# Nanobody substitutions against a putative bacterial nucleotidyltransferase

The target was a putative nucleotidyltransferase from bacteria, and the sequence used may be one domain of that protein. Its binding site combined helices, strands and loops, with hydrophobic side chains lying among polar and charged ones.

Target sequence: MNNTGLNNKYIEDINKIFAQYDQVEKVVLYGSRATGTYNERSDVDLVVFGENINRHIIIQIKNELEELNVPYLIDLIDYKTIDNENLVVHINRVGVEFYKKVTSDW

Starting nanobody (VHH) sequence: QVQLQESGGGLVQAGGSLRLSCAASGRLSLFYQVGWYRQAPGKEREFVATIDTEGSTIYADSVKGRFTISRDNAKNTVYLQMNSLKPEDTAVYYCAAAYLGLKGESPTDASNYDYWGQGTQVTVSS

In silico complex, binder last:
Amino acid sequence: MNNTGLNNKYIEDINKIFAQYDQVEKVVLYGSRATGTYNERSDVDLVVFGENINRHIIIQIKNELEELNVPYLIDLIDYKTIDNENLVVHINRVGVEFYKKVTSDW
Amino acid sequence: QVQLQESGGGLVQAGGSLRLSCAASGRLSLFYQVGWYRQAPGKEREFVATIDTEGSTIYADSVKGRFTISRDNAKNTVYLQMNSLKPEDTAVYYCAAAYLGLKGESPTDASNYDYWGQGTQVTVSS
Repeated sequence: MNNTGLNNKYIEDINKIFAQYDQVEKVVLYGSRATGTYNERSDVDLVVFGENINRHIIIQIKNELEELNVPYLIDLIDYKTIDNENLVVHINRVGVEFYKKVTSDW
Repeated sequence: QVQLQESGGGLVQAGGSLRLSCAASGRLSLFYQVGWYRQAPGKEREFVATIDTEGSTIYADSVKGRFTISRDNAKNTVYLQMNSLKPEDTAVYYCAAAYLGLKGESPTDASNYDYWGQGTQVTVSS
């Protein structure tokens, strides 16, 4: 995680939450923290990937993230719900892997 | 969960042709990168071909000029046209799809693909 302004301890705490959900396959950081144009108050813009993610799962994850007492505003969206093509292009251009589920398949 | 289903494999004589298809159960357009890998008995899985949403393609040196990958998002299908087949092309062929093609991630690295098909056997006899 290079030059995002995020403390590694908080990143670890956030990722422990993602790891509790088998439905979450991958999480990607985008926006100003991915491009290096952030300030201390910039949101942490995260997009989650997984076919089995639904609105209930997103709400559960958001609630747990709010309980973490981290000094960040975390914005979490489901990749499958994105209908803005420019946002998808942005994520591909600047996105940085934030979390990846450990699997035994390959 | 997204399912990828390969078809079109079979037995063919050297010099022949086959066309593999990979049908996606969900929207193929959600996947930036789609590709084909193969695995021969007793060998590691190897990269064959990949194509992104912009039509940019990469081929393994061993198949370049003989194989052509394409995708049809409207039909949710990825194709691999295989011409001038050789016995060394004998393998199980797997379709793979990735949500993103992040900068710094190689599209030929199998670990960057999120979903895999069950495979289809291609056997090329001499």

All structures and outcomes here were computed, and none was tested by experiment. Numbering runs sequentially along each chain and follows no antibody scheme.

In the starting model, the nanobody's CDR3 loop supplied much of the interface. Its Tyr99 and Leu100 lay against the target's Phe49, on a strand, and Tyr79, in a helix, while the next residues of the loop met the target's helical Asn92. CDR1 also reached Tyr79 and Asn92, and the binder's N-terminus lay beside the target's Glu51. Each trial altered the best design so far, called the parent, and was compared with it.

## Trial 1: G101H and K103Y

Together, the CDR3 substitutions G101H and K103Y ranked worse than the parent. The binder's Gly101 had made a backbone hydrogen bond to the target's Asn92, while Lys103 only grazed the target's Asn92 and Arg93. The variant could not be placed reliably on the target, so its new contacts were unknown. Either added ring might have crowded the loop, and neither was kept.

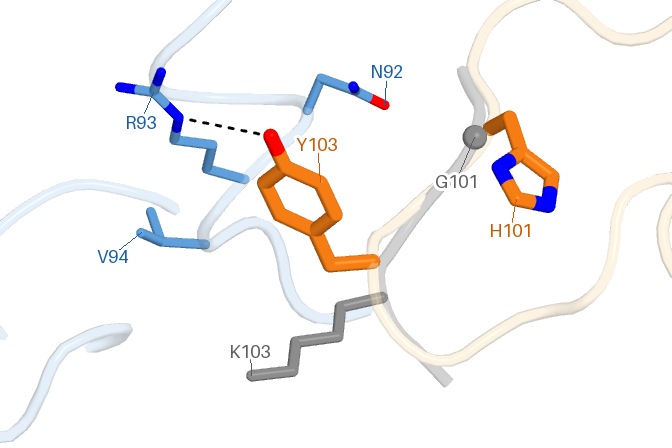
G101H and K103Y near the target's Asn92, Arg93 and Val94, with old side chains in gray, new ones in orange and target residues in blue. The close-ups each come from a single predicted structure, whose polar contacts are dashed; the description keeps to bonds found in a majority of the models.

## Trial 2: Y99I

Predicted affinity fell with Y99I in CDR3. The parent's Tyr99 rested against the target's Phe49 and Tyr79, whereas the isoleucine variant had no dependable binding geometry. Isoleucine is hydrophobic but short and branched, so it probably could not replace a broad ring against these aromatic partners. Tyrosine stayed.

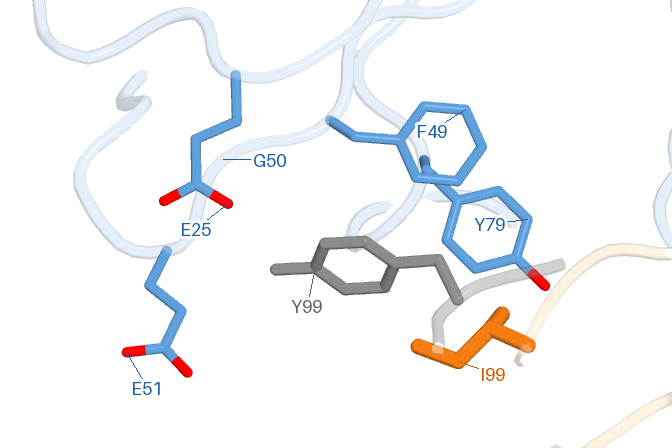
Y99I beside the target's Phe49, Glu51 and Tyr79.

## Trial 3: R27Q and Y99L

Combining R27Q in CDR1 with Y99L in CDR3 was predicted to weaken binding. The binder's Arg27 had only brushed the target's Lys80, whereas Tyr99 had lain against the target's aromatic pair. No convincing complex emerged, and the parent stood. Loss of the ring was the likelier cause, given the isoleucine result, although leucine was never tried alone.

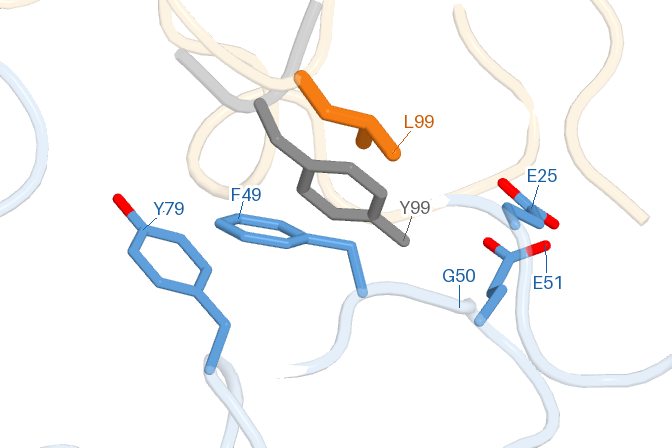
Y99L with the target's Phe49, Glu51 and Tyr79.

## Trial 4: L30D and K103P

The variant carrying L30D in CDR1 and K103P in CDR3 ranked below the parent and was dropped. The binder's Leu30 had formed a backbone hydrogen bond with the target's Tyr79, and Lys103 had sat at the fringe of the interface. The variant's placement was uncertain. Aspartate introduces a charge and proline restricts the backbone, so either could have been responsible.

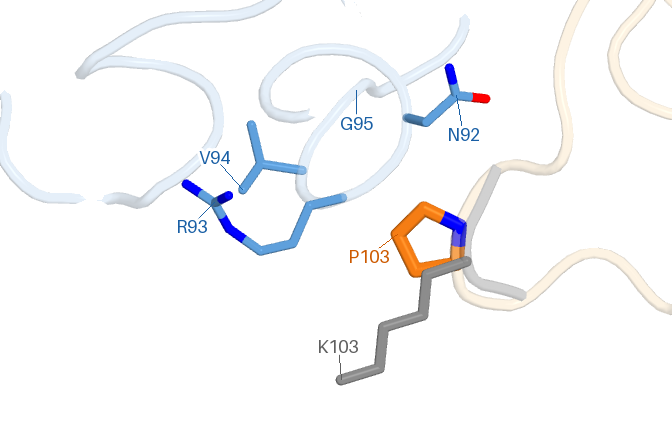
K103P next to the target's Asn92, Arg93, Val94 and Gly95.

## Trial 5: L30R

On its own, L30R in CDR1 was expected to hurt binding. Arginine could in principle have kept the backbone hydrogen bond to the target's Tyr79, yet the model gave no trustworthy arrangement of the two proteins. The side chain therefore seemed to matter too, and a poor tolerance of charge would fit both this result and the aspartate variant. Leucine was retained.

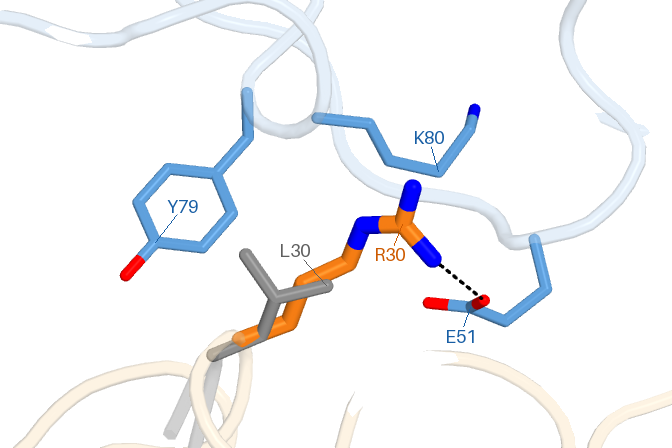
L30R near the target's Glu51, Tyr79 and Lys80.

## Trial 6: Y115Q

Y115Q, at the end of CDR3, lowered predicted affinity. The binder's Tyr115 had both leaned on the target's Glu25 and hydrogen-bonded to it, while no contacts could be assigned with confidence to glutamine. An amide can also form hydrogen bonds, which suggested that the ring's reach or packing surface was what had been lost. The parent was unchanged.

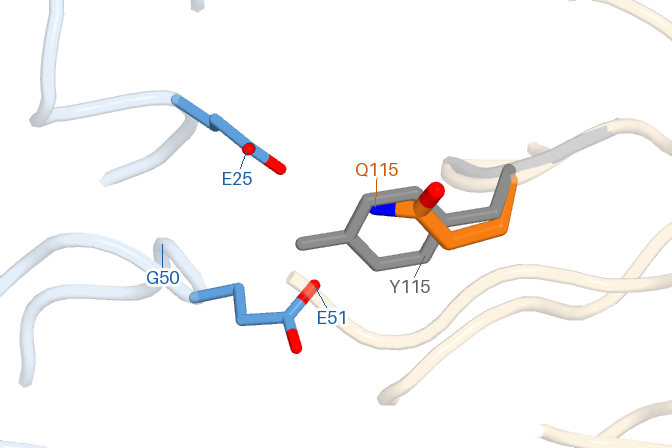
Y115Q, with the variant laid onto the parent's pose, beside the target's Glu25, Gly50 and Glu51.

## Trial 7: E105Y

The CDR3 substitution E105Y ranked worse and was not kept. The binder's Glu105 had made no persistent contact with the target, and the tyrosine variant lacked a reliable pose. The contacts did not explain this result.

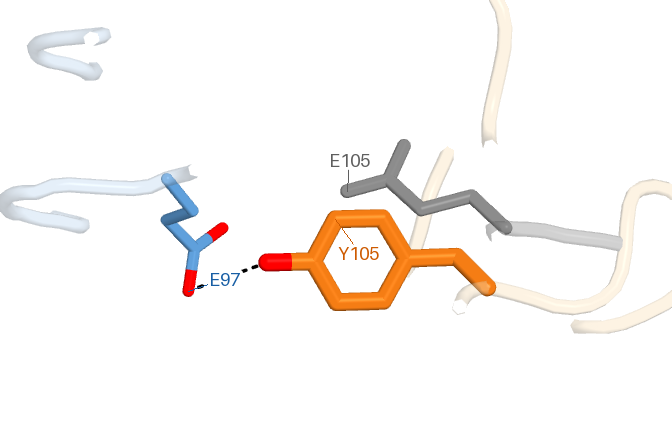
E105Y and the target's Glu97.

## Trial 8: L100W and L102Q

Predicted affinity fell when L100W and L102Q were made together in CDR3. The parent's Leu100 nestled among the target's Val28, Phe49, Tyr79, Ile91 and Asn92, and its Leu102 lay over the target's Asn92 and Gly95. The variant found no well-defined position and was discarded. Tryptophan may have been too bulky for this largely hydrophobic patch, or glutamine too polar for its edge, but the trial could not separate these effects.

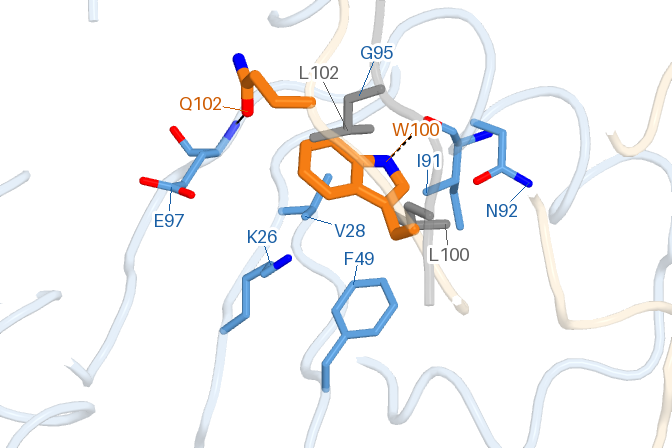
L100W and L102Q among the target's Val28, Phe49, Ile91, Asn92 and Gly95.

## Trial 9: L102I and E105Y

The CDR3 pair L102I and E105Y was predicted to weaken binding, so the starting design remained the parent. The modelled complex was too uncertain to show whether isoleucine kept leucine's contacts with the target's Asn92 and Gly95. Because E105Y had already ranked worse alone, the result said little about L102I itself.

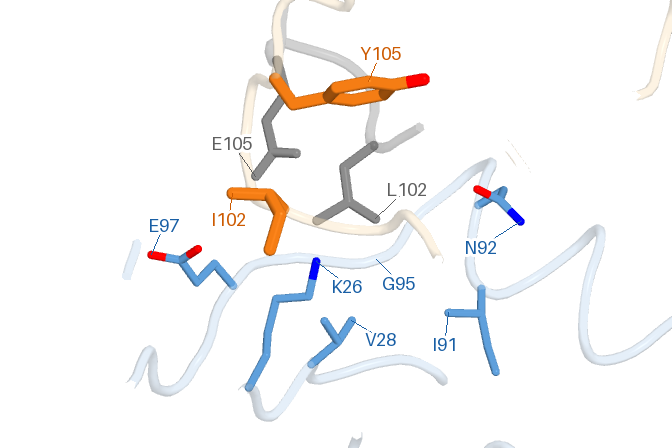
L102I and E105Y, with the variant laid onto the parent's pose, near the target's Asn92, Gly95 and Glu97.

## Trial 10: G101V

Predicted affinity rose with G101V in CDR3, and this variant became the parent. Valine kept the backbone hydrogen bond that glycine had made to the target's Asn92, but the nanobody as a whole shifted. In CDR1, Arg27 gained a hydrogen bond to the backbone of the target's Ile82, Ser29 met the target's Glu85, and Tyr32 reached the target's Val89. In exchange, the binder's Val2 and Leu100 lost their packing against the target's Glu51 and Val28, respectively, and its Asp114 lost a salt bridge to the target's Lys26.

Valine allows far fewer backbone conformations than glycine, so it may have steadied CDR3 in a shape that brought CDR1 closer to the target. The earlier histidine may have been too large for that role, though it was only seen alongside K103Y.

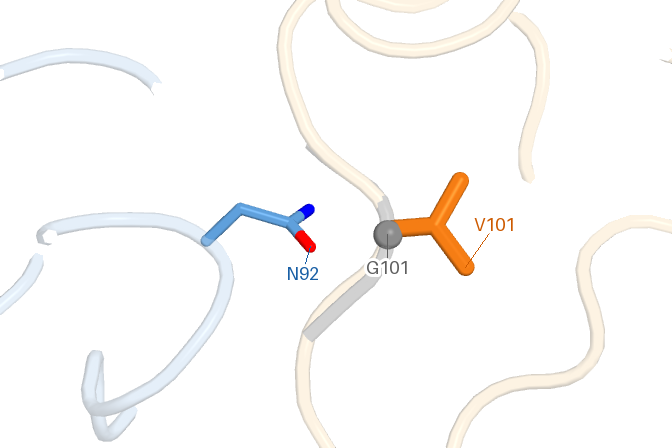
G101V beside the target's Asn92.

## Trial 11: L102T

L102T in CDR3 ranked far worse than the new parent. After the shift, the binder's Leu102 lay against the target's Val28 and Gly95, but with threonine the nanobody could not be positioned reliably. A shorter, more polar side chain probably covered that surface poorly. The earlier variants at this position were compatible with a need for leucine's shape and hydrophobicity, and leucine stayed.

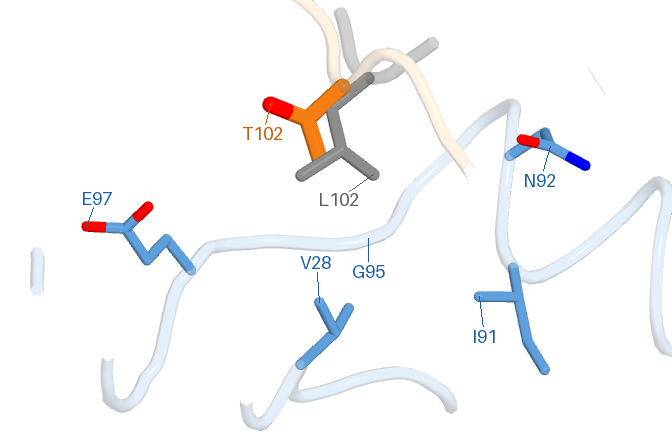
L102T with the target's Val28, Ile91, Asn92 and Gly95.

## Trial 12: R27E and Y99F

Making R27E in CDR1 together with Y99F in CDR3 was predicted to weaken binding greatly. In the parent, Arg27 hydrogen-bonded to the backbone of the target's Ile82. The binder's Tyr99 packed against the target's Phe49 and Tyr79 and had a backbone hydrogen bond to the latter. The variant gave no credible complex and was set aside.

Glutamate reverses arginine's charge and cannot donate a hydrogen bond to a backbone carbonyl, whereas phenylalanine removes only a hydroxyl. R27E was the more drastic change chemically, but neither substitution was isolated.

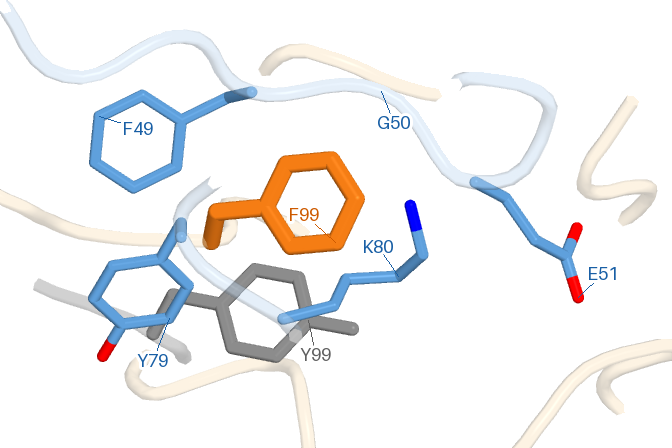
Y99F near the target's Phe49, Glu51, Tyr79 and Lys80.

## Trial 13: L30E

With L30E in CDR1, predicted affinity fell sharply. Besides its backbone hydrogen bond, the parent's Leu30 now tucked against the target's Tyr79, Lys80 and Ile82. Where glutamate would sit was unresolved, but partly burying a charge there would probably be costly. All the charged replacements at this position had ranked worse, whatever their sign, and leucine was kept.

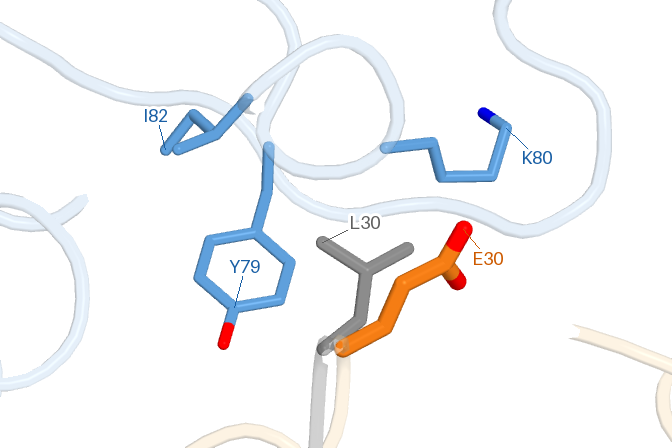
L30E, with the variant laid onto the parent's pose, beside the target's Tyr79, Lys80 and Ile82.

## Trial 14: Y32F and T53I

The combination of Y32F in CDR1 and T53I in CDR2 ranked far better, and both were carried forward. The binder's Tyr32 had contacted Val88, Val89 and Asn92 on a target helix, and phenylalanine kept Val89 and Asn92. The binder's Thr53 had scarcely reached the target's Val89, whereas isoleucine packed against the target's Glu85.

Each substitution removed a hydroxyl near the helix's valines, which may have made it easier to exclude water from that face. The gain belonged to the pair, since neither was tried alone.

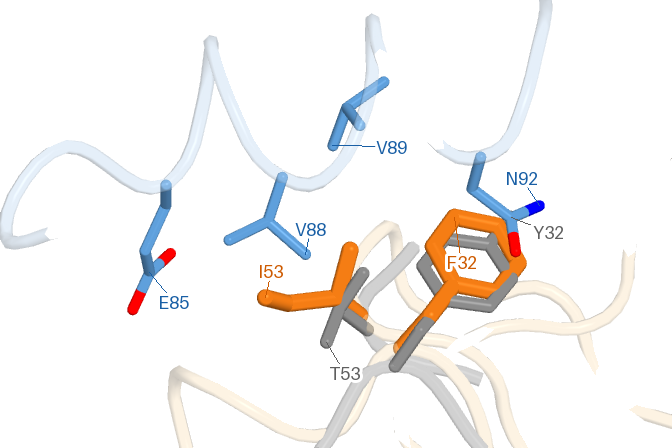
Y32F and T53I alongside the target's Glu85, Val88, Val89 and Asn92.

## Trial 15: F32L

F32L in CDR1 was expected to hurt binding severely. The parent's Phe32 lay across the target's Val89 and Asn92, while the leucine variant had no dependable placement. Both tyrosine and phenylalanine had supported an interface, so the position appeared to need the breadth of an aromatic ring, which hydrophobicity alone did not replace. Phenylalanine remained.

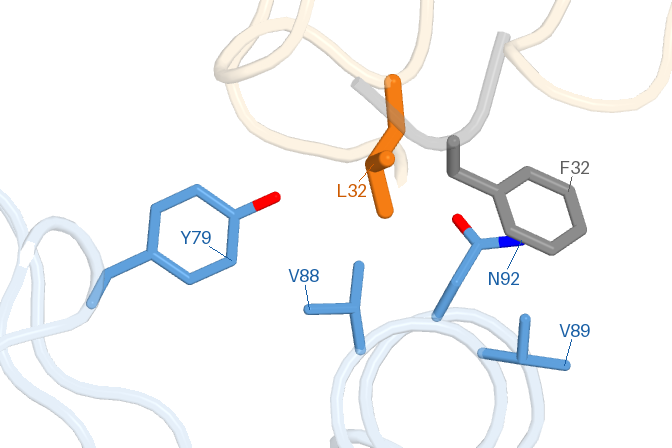
F32L near the target's Tyr79, Val88, Val89 and Asn92.

## Trial 16: I53L

I53L in CDR2 was predicted to strengthen binding and was kept. Where isoleucine had rested on the target's Glu85, leucine met the target's Val88 and Val89. These isomers differ in where they branch: leucine does so farther from the backbone than either isoleucine or the original threonine. That shape probably let it settle onto the nonpolar part of the helix.

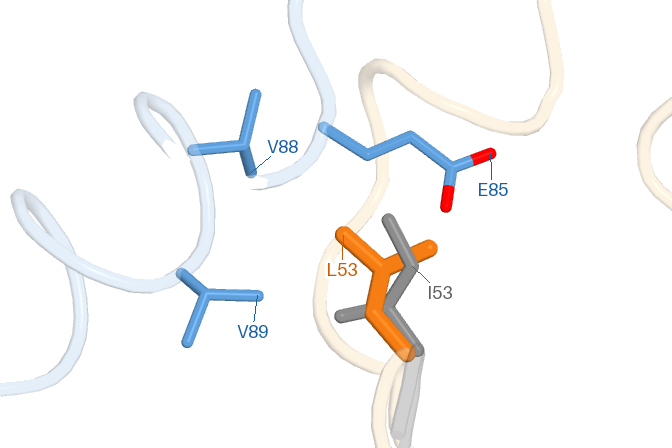
I53L beside the target's Glu85, Val88 and Val89.

## The design with Y32F, T53L and G101V

The best design overall came from trial 16 and differed from the start by Y32F, T53L and G101V. It ranked far better than the starting nanobody, and its interface was predicted with confidence.

Final sequence: QVQLQESGGGLVQAGGSLRLSCAASGRLSLFFQVGWYRQAPGKEREFVATIDLEGSTIYADSVKGRFTISRDNAKNTVYLQMNSLKPEDTAVYYCAAAYLVLKGESPTDASNYDYWGQGTQVTVSS

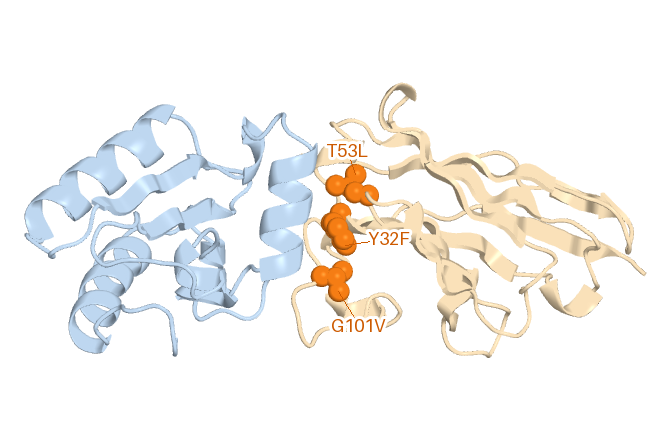
The whole final complex, with the target in pale blue, the binder in pale orange and the side chains changed by Y32F, T53L and G101V as orange spheres.

## What this target wants from a binder

The predictions favored a hydrophobic stretch of CDR3. An aromatic Tyr99 and an aliphatic Leu100 covered the target's Phe49 and Tyr79, with Leu100 also reaching the target's Ile91 and Asn92. Valine was preferred to glycine at binder position 101, where the backbone hydrogen-bonded to the target's Asn92, and Leu102 extended the packing to the target's Gly95.

Against the target helix bearing Val88, Val89 and Asn92, the models favored a ring at binder position 32 and a nonpolar side chain at 53, with phenylalanine and leucine the best pairing tried. The binder's Leu30 supplied uncharged packing against the target's Tyr79, Lys80 and Ile82. Hydrogen bonds completed the interface, from the binder's Arg27 to the target's backbone at Lys80 and Ile82, from framework Asn73 to the target's Glu85, and from Tyr115 to the target's Glu51.

The predictions argued against a charge at binder position 30, loss of the ring at 32, 99 or 115, a small polar residue at 102, and tyrosine at 105. Glutamate at 27, tryptophan at 100 and proline at 103 were less certain warnings, because each appeared only alongside another substitution.